Antibody Fv variants against a DUF6922 domain-containing protein

The starting design is an antibody Fv that sits on a mostly helical surface of a DUF6922 domain-containing protein from the Microgenomates group. All structures and effects on binding described here are computed predictions, not measurements.

Target, possibly one domain of the full protein: MSKAKIKSTKLPGFLRDYFWDVRFDELDIKKSRFFVLKRVLDRADTGALRWLLRNYNTKEIVEVLYTTRDISQVTANFWTDYLKLDRKKVICLQKPHSPIQWGLSS

Starting design: VH: QVQLVESGGGVVRPGRSLRLSCAASGFTFSDSNMNWVRQAPGKGLEWVAYISKSGRYKYYRDSVKGRFTISRDDSKNTLYLQMNSLRTEDTAVYYCARDSRGGGGGEGPYGIIYVWGLGTTVTVSS VL: DIVMTQSPLSLSVTPGEPASISCRSSQSLLENNIVNLLDWYLQKPGHSPQLLIYLGKMRASGVPDRFSGSGSGTEYTLKISRVEAEDVGVYYCMQIFEFPLTFGQGTKLEIK

Co-folded model of the target and the binder:
Amino acid sequence: MSKAKIKSTKLPGFLRDYFWDVRFDELDIKKSRFFVLKRVLDRADTGALRWLLRNYNTKEIVEVLYTTRDISQVTANFWTDYLKLDRKKVICLQKPHSPIQWGLSS
Amino acid sequence: QVQLVESGGGVVRPGRSLRLSCAASGFTFSDSNMNWVRQAPGKGLEWVAYISKSGRYKYYRDSVKGRFTISRDDSKNTLYLQMNSLRTEDTAVYYCARDSRGGGGGEGPYGIIYVWGLGTTVTVSS
Amino acid sequence: DIVMTQSPLSLSVTPGEPASISCRSSQSLLENNIVNLLDWYLQKPGHSPQLLIYLGKMRASGVPDRFSGSGSGTEYTLKISRVEAEDVGVYYCMQIFEFPLTFGQGTKLEIK
């Protein structure tokens, strides 16, 4: 027997409904990780959350939170509190760019 | 307001069947995974069954597997539990419970069991 | 199946005093060193259960900040910093790590 256990990098079928706007069968856990994390973090139920946690690490989750506004504030607030992140680095919790800065969002 | 109302409980003899219903309102039922949880008189909580929001994935505790069937009808916002071959140890208050609170939908993130119904009582006795 | 063991099974608390409830799991509930897959519920007398704490430490909406959850892996604690009369009931931990979902036995909290 080969020592290497062939691990599918395809998404499990129960996630199909999260990816209505792309070709689901072409998604890859590693190659599509930023897009998959963005979508699943924002829409996951408990089962999808468990899957996400089994397939991605903290660094990958945090990278998404630090680099995109395409995550709901509810999801971003949860992870910021849960992981004790620096709120100023979580891009979707910052106000959109404006020539006049009004008070801090919170 | 989110509301779950169970019905269909009653008193039956062992070996008979009952069908529980749970009418849901105040949220998008089709986006929620659903559970049945029961509580025997004077006892603790016991998870019974789960159905995913798509209806494709169902799980049961071992003691009810093969006898109970969880199902949903999203057009009626209703969760069901078909209970066949009832036993005296199935006597309990049965709660339906919502466990999906998707992030980005205006509710809290991630599915958890956070809304419970009022319960319906099933008594199985000779 | 994951066995959840609560202690104590009953406690009486003077109003205004703290309370602490432990929950131990037969295996780790910490998923990938990131999230503890455990929730806490309160069932007040005559009522359905209500969520207090989710994923080990997050307070549910509307839950007063005198409730806090802590712990990781196989040991979890629910603390009430100052018990009030409305806190009377049975407290349950529940693991959401794997099916079948399982509860602890419950801890009955009473007022002295």

Numbering is sequential along each chain and follows no antibody scheme. Binder residues are marked VH or VL.

In CDR-H2, VH R56 forms a salt bridge with target D17, and VH Y57 rests on target F14. CDR-H3 follows the target backbone at D42 and sets VH Y110 among target A44, L49, F78 and W79. The VL loops cover target T46, R50, L53 and R54, along with the aromatic patch of target F78, W79 and Y82. This is the first working design, and a variant replaces it only if predicted to bind better.

Problem: Suppose we introduce VL V35→W. What happens to predicted binding?

Solution: Predicted binding decreases, so the valine stays. In CDR-L1 it nestles against target L53, W79 and Y82. Tryptophan also reaches target L49 and F78, but the contacts around target Y82 shift: a backbone hydrogen bond passes from VL N36 to VL I34, and VL L55 loses its packing there. VH P109 also leaves target V74. The large ring probably crowds a site that valine already fits.

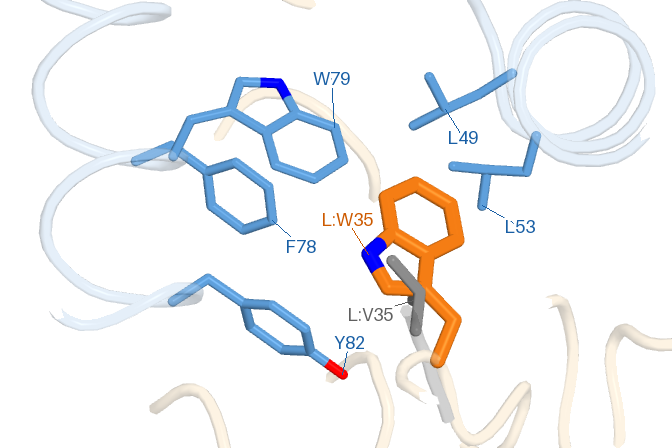
VL V35→W with target L49, L53, F78, W79 and Y82; close-ups show the old side chain in gray, the new one in orange and target residues in blue. Dashes in these pictures mark polar contacts in a single prediction; the text follows the consensus of the predictions, so the two can differ.

Problem: If we make VL N32→I, do we lose predicted affinity?

Solution: No, predicted affinity is kept, and the working design is unchanged. This CDR-L1 asparagine touches target L53 and hydrogen-bonds to its backbone. Isoleucine gives up that bond and lies against target L53 and R54. Nearby, VL F97 gains packing with target R50, while VL I34 loses target L53. The exchanges appear to cancel.

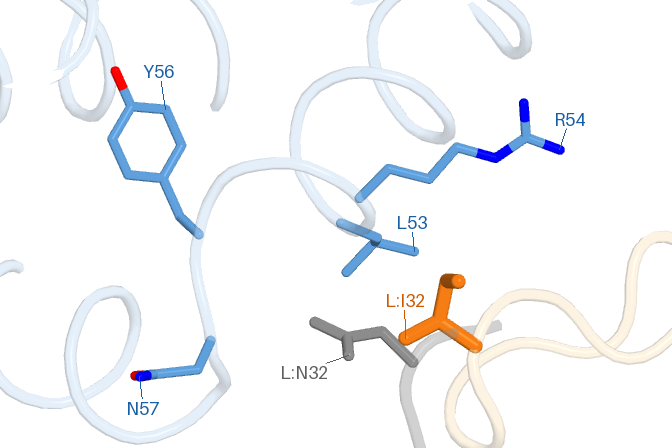
VL N32→I with target L53, R54, Y56 and N57.

Problem: Label the VH G102→F/G103→L design as a gain, a loss or neutral for predicted binding.

Solution: Neutral in the prediction, and both CDR-H3 glycines remain. VH G102 only grazes target D42, R43 and A44, whereas phenylalanine reaches target L49, F78 and W79. Leucine trades the backbone hydrogen bond between VH G103 and target D42 for contact with target D42 and F78. The added hydrophobic contact may be offset by the lost bond and by giving up backbone shapes that glycine allows.

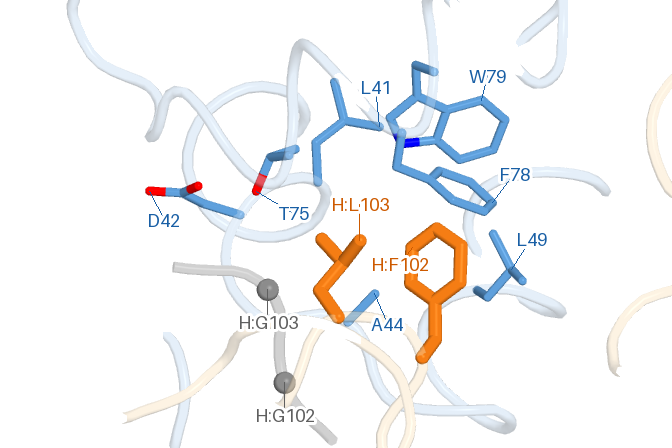
VH G102→F/G103→L with target L41, D42, A44, L49, T75, F78 and W79.

Problem: Does VH P109→F/Y110→W bring stronger predicted binding than the working design has?

Solution: No, modelled binding is about equal, and the pair is set aside. VH P109 touches target V74 and F78, while VH Y110 fills a hydrophobic site and hydrogen-bonds to target W79 and the L41 backbone. After the substitutions, tryptophan has no lasting contact, but phenylalanine takes over target A44, L49 and F78. One ring seems to stand in for another.

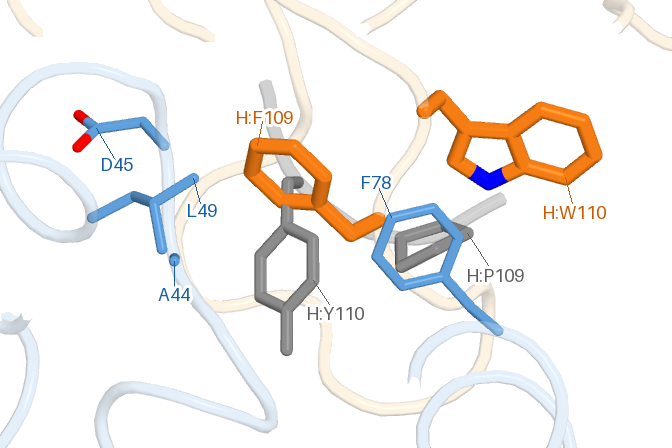
VH P109→F/Y110→W with target A44, D45, L49 and F78, the old binder superimposed on the new pose.

Problem: Say we introduce VH S52→R. How does predicted binding respond?

Solution: Predicted binding increases greatly, and this becomes the working design. The short CDR-H2 serine has no stable hold on the target. Arginine forms a salt bridge with target D45, lies against target F14, and hydrogen-bonds to that residue's backbone and to target Y18. Its length and positive charge probably let an idle position engage this acidic and aromatic patch.

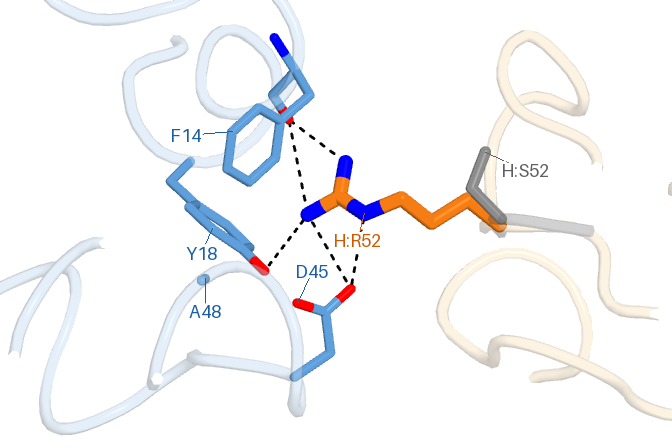
VH S52→R with target F14, Y18, D45 and A48.

Problem: If we make VL L101→Y, is affinity expected to fall?

Solution: No, predicted affinity holds level, and the substitution is not adopted here. The CDR-L3 leucine makes no consistent contact. Tyrosine hydrogen-bonds to target R50, but the VL F97 backbone loses its bond to the same arginine, which suggests an even swap.

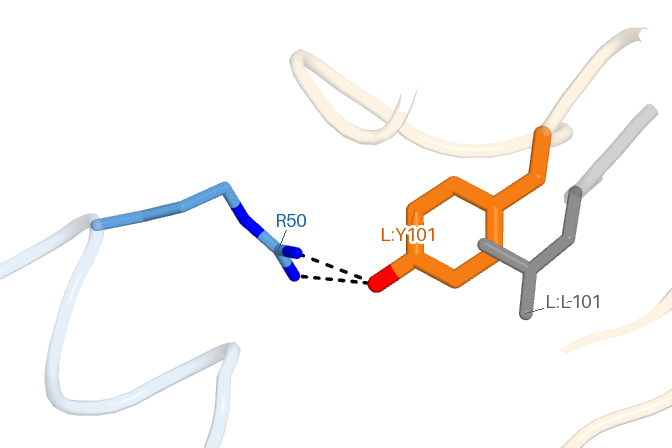
VL L101→Y with target R50.

Problem: Is VH K53→Y a gain, a loss or neutral for modelled binding?

Solution: A predicted gain, and it is carried forward. The CDR-H2 lysine merely brushes target D17 and Y18. Tyrosine rests against both and hydrogen-bonds to the D17 backbone. Its neighbours adjust: VH R52 gains a salt bridge with target D17 but gives up its bond to target Y18 and its packing with target F14, and VH Y50 replaces VH N33 in bonding to target D45. A flat ring with a hydroxyl apparently suits this surface better than a flexible lysine.

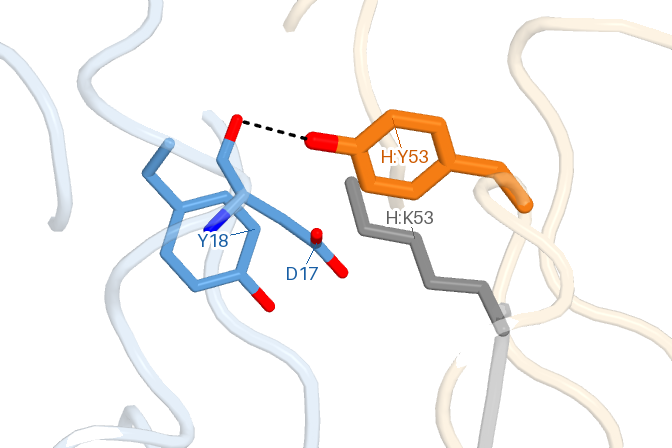
VH K53→Y with target D17 and Y18.

Problem: Does VH R52→K give stronger computed binding than the working design?

Solution: No, computed binding weakens, and arginine is retained. It forms salt bridges with target D17 and D45 and bonds to the target F14 backbone, whereas lysine only skims F14 and D45. VH Y57 also loses target D17, and VH R101 loses target A44. Positive charge alone seems insufficient here, perhaps because arginine's broad guanidinium group can hold several partners at once.

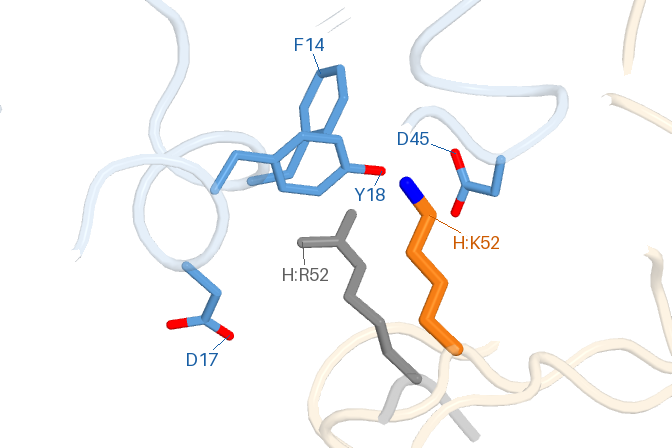
VH R52→K with target F14, D17, Y18 and D45.

Problem: Suppose we introduce VL L37→F/L101→Y. What happens to modelled binding?

Solution: Modelled binding increases, and both substitutions join the working design. In CDR-L1, VL L37 touches only target R50, while phenylalanine spreads over target T46, L49, R50 and L53. The tyrosine gives the unengaged VL position 101 a hydrogen bond to target T46. VL L55 and VL I96 also settle against target Y82 and T46, respectively. Since the tyrosine alone is neutral in an earlier background, the phenylalanine's wider coverage is the likelier cause, but it is not tested alone and the two may cooperate.

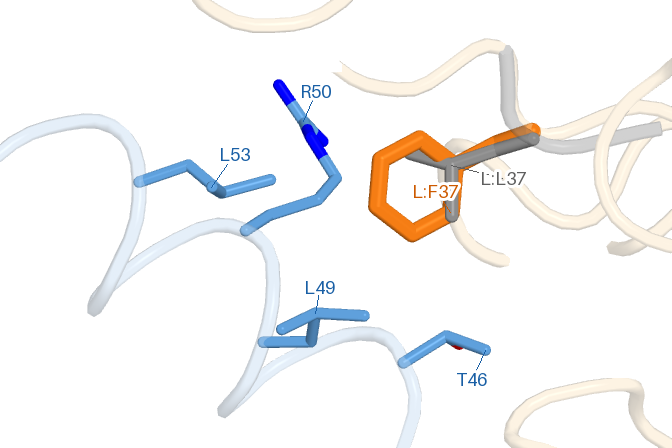
VL L37→F with target T46, L49, R50 and L53.

Problem: If we make VH R101→S, do we lose computed affinity?

Solution: No, computed affinity is about the same, and the arginine stays. From CDR-H3 it hydrogen-bonds to target T75 and the backbone of target L41 and D42, and touches target A44. Serine simply contacts target D45, while VH P109 picks up target F78. The contacts do not explain why losing those bonds costs so little.

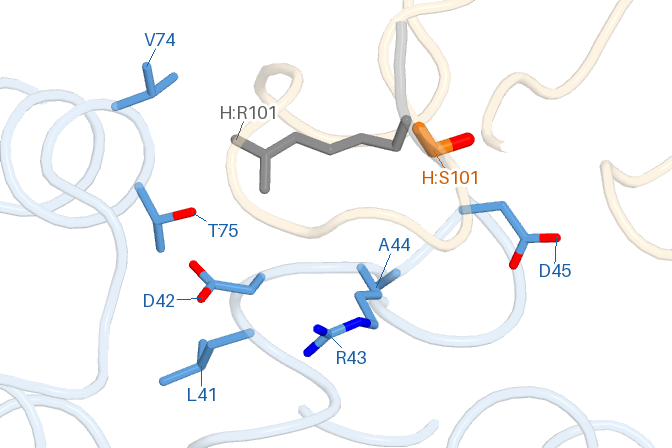
VH R101→S with target L41, D42, R43, A44, D45, V74 and T75.

Problem: Classify VL N36→S as a gain, a loss or neutral for predicted binding.

Solution: It is predicted to be neutral, so the working design stands. Both residues hydrogen-bond to target Y82 through the CDR-L1 backbone, which is presumably why this change of side chain matters little.

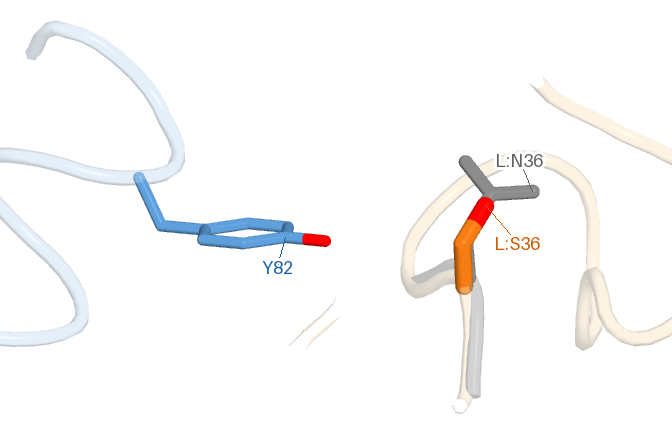
VL N36→S with target Y82.

Problem: Does VH R52→K/VL I34→V strengthen predicted binding over the working design?

Solution: No, predicted binding roughly matches it, and neither substitution is kept. Valine touches target L53 as isoleucine does. Lysine loses the salt bridges to target D17 and D45, but this time preserves the bond to the target F14 backbone and contact with target Y18. That footing may explain why it is tolerated here and not earlier, although the valine's influence cannot be separated from that of the changed background.

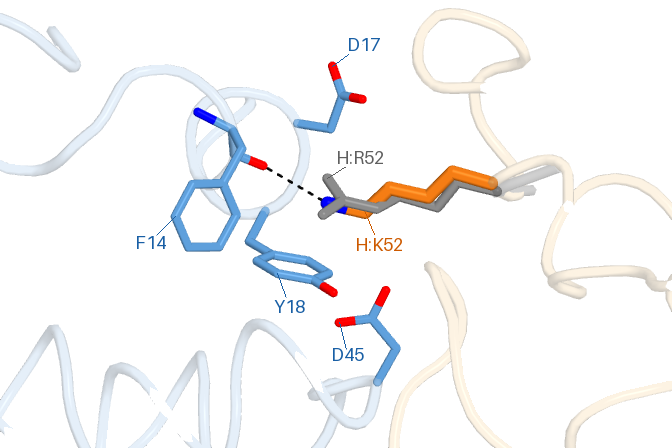
VH R52→K with target F14, D17, Y18 and D45.

Problem: Say we introduce VL E31→W. What is binding expected to do?

Solution: Binding is expected to decrease, so the glutamate remains. This CDR-L1 residue forms salt bridges with target R50 and R54. Tryptophan still lies along target R50, L53 and R54 and bonds to the R50 backbone, but it cannot pair with the charges. VL I96 also loses its backbone bond to target T46, and VL F97 its packing with target R50. This basic patch seems to prefer an acid to a bulky ring.

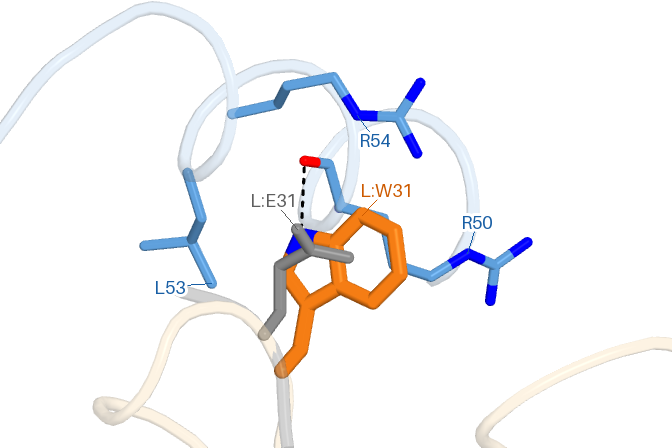
VL E31→W with target R50, L53 and R54.

Problem: If we make VL I96→T, does predicted affinity drop?

Solution: No, predicted affinity is maintained, and the working design keeps isoleucine. Either CDR-L3 residue touches target T46 and bonds to it through the binder's backbone. Threonine is also beta-branched and probably preserves enough of the shape.

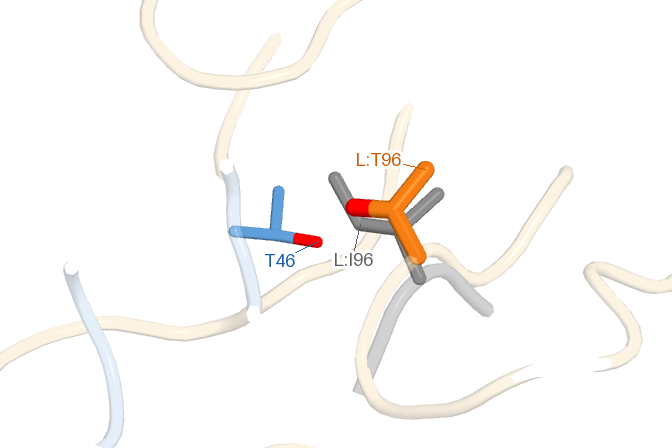
VL I96→T with target T46.

The best design overall carries VH S52→R/K53→Y and VL L37→F/L101→Y. It is predicted to bind far better than the start, and its interface is modelled with confidence.

Final design: VH: QVQLVESGGGVVRPGRSLRLSCAASGFTFSDSNMNWVRQAPGKGLEWVAYIRYSGRYKYYRDSVKGRFTISRDDSKNTLYLQMNSLRTEDTAVYYCARDSRGGGGGEGPYGIIYVWGLGTTVTVSS VL: DIVMTQSPLSLSVTPGEPASISCRSSQSLLENNIVNFLDWYLQKPGHSPQLLIYLGKMRASGVPDRFSGSGSGTEYTLKISRVEAEDVGVYYCMQIFEFPYTFGQGTKLEIK

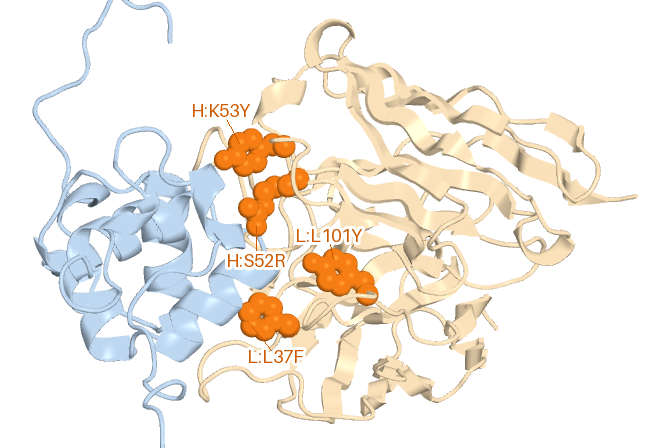
The whole final complex, with the target in pale blue, the binder in pale orange and the side chains that differ from the start as orange spheres.

Against target F14, D17, Y18 and D45, the predictions favor CDR-H2 side chains that can reach the surface and hydrogen-bond to it: arginine at VH 52 above all, and tyrosine at VH 53. Along the target helix from T46 to R54, they favor phenylalanine at VL 37 together with tyrosine at VL 101, and an acid at VL 31 facing the arginines. The hydrophobic site around target L49 and F78 appears to want a ring from CDR-H3, supplied here by VH Y110, with a compact residue at VL 35 beside target W79 and Y82.

The predictions argue against tryptophan at VL 31 or VL 35, and make lysine an unreliable replacement at VH 52. The changes tried in CDR-H3 and at VL 32, 36 and 96 are tolerated without predicted benefit. Larger side chains look most useful where a position makes little contact and can gain more while leaving the surrounding interface largely intact.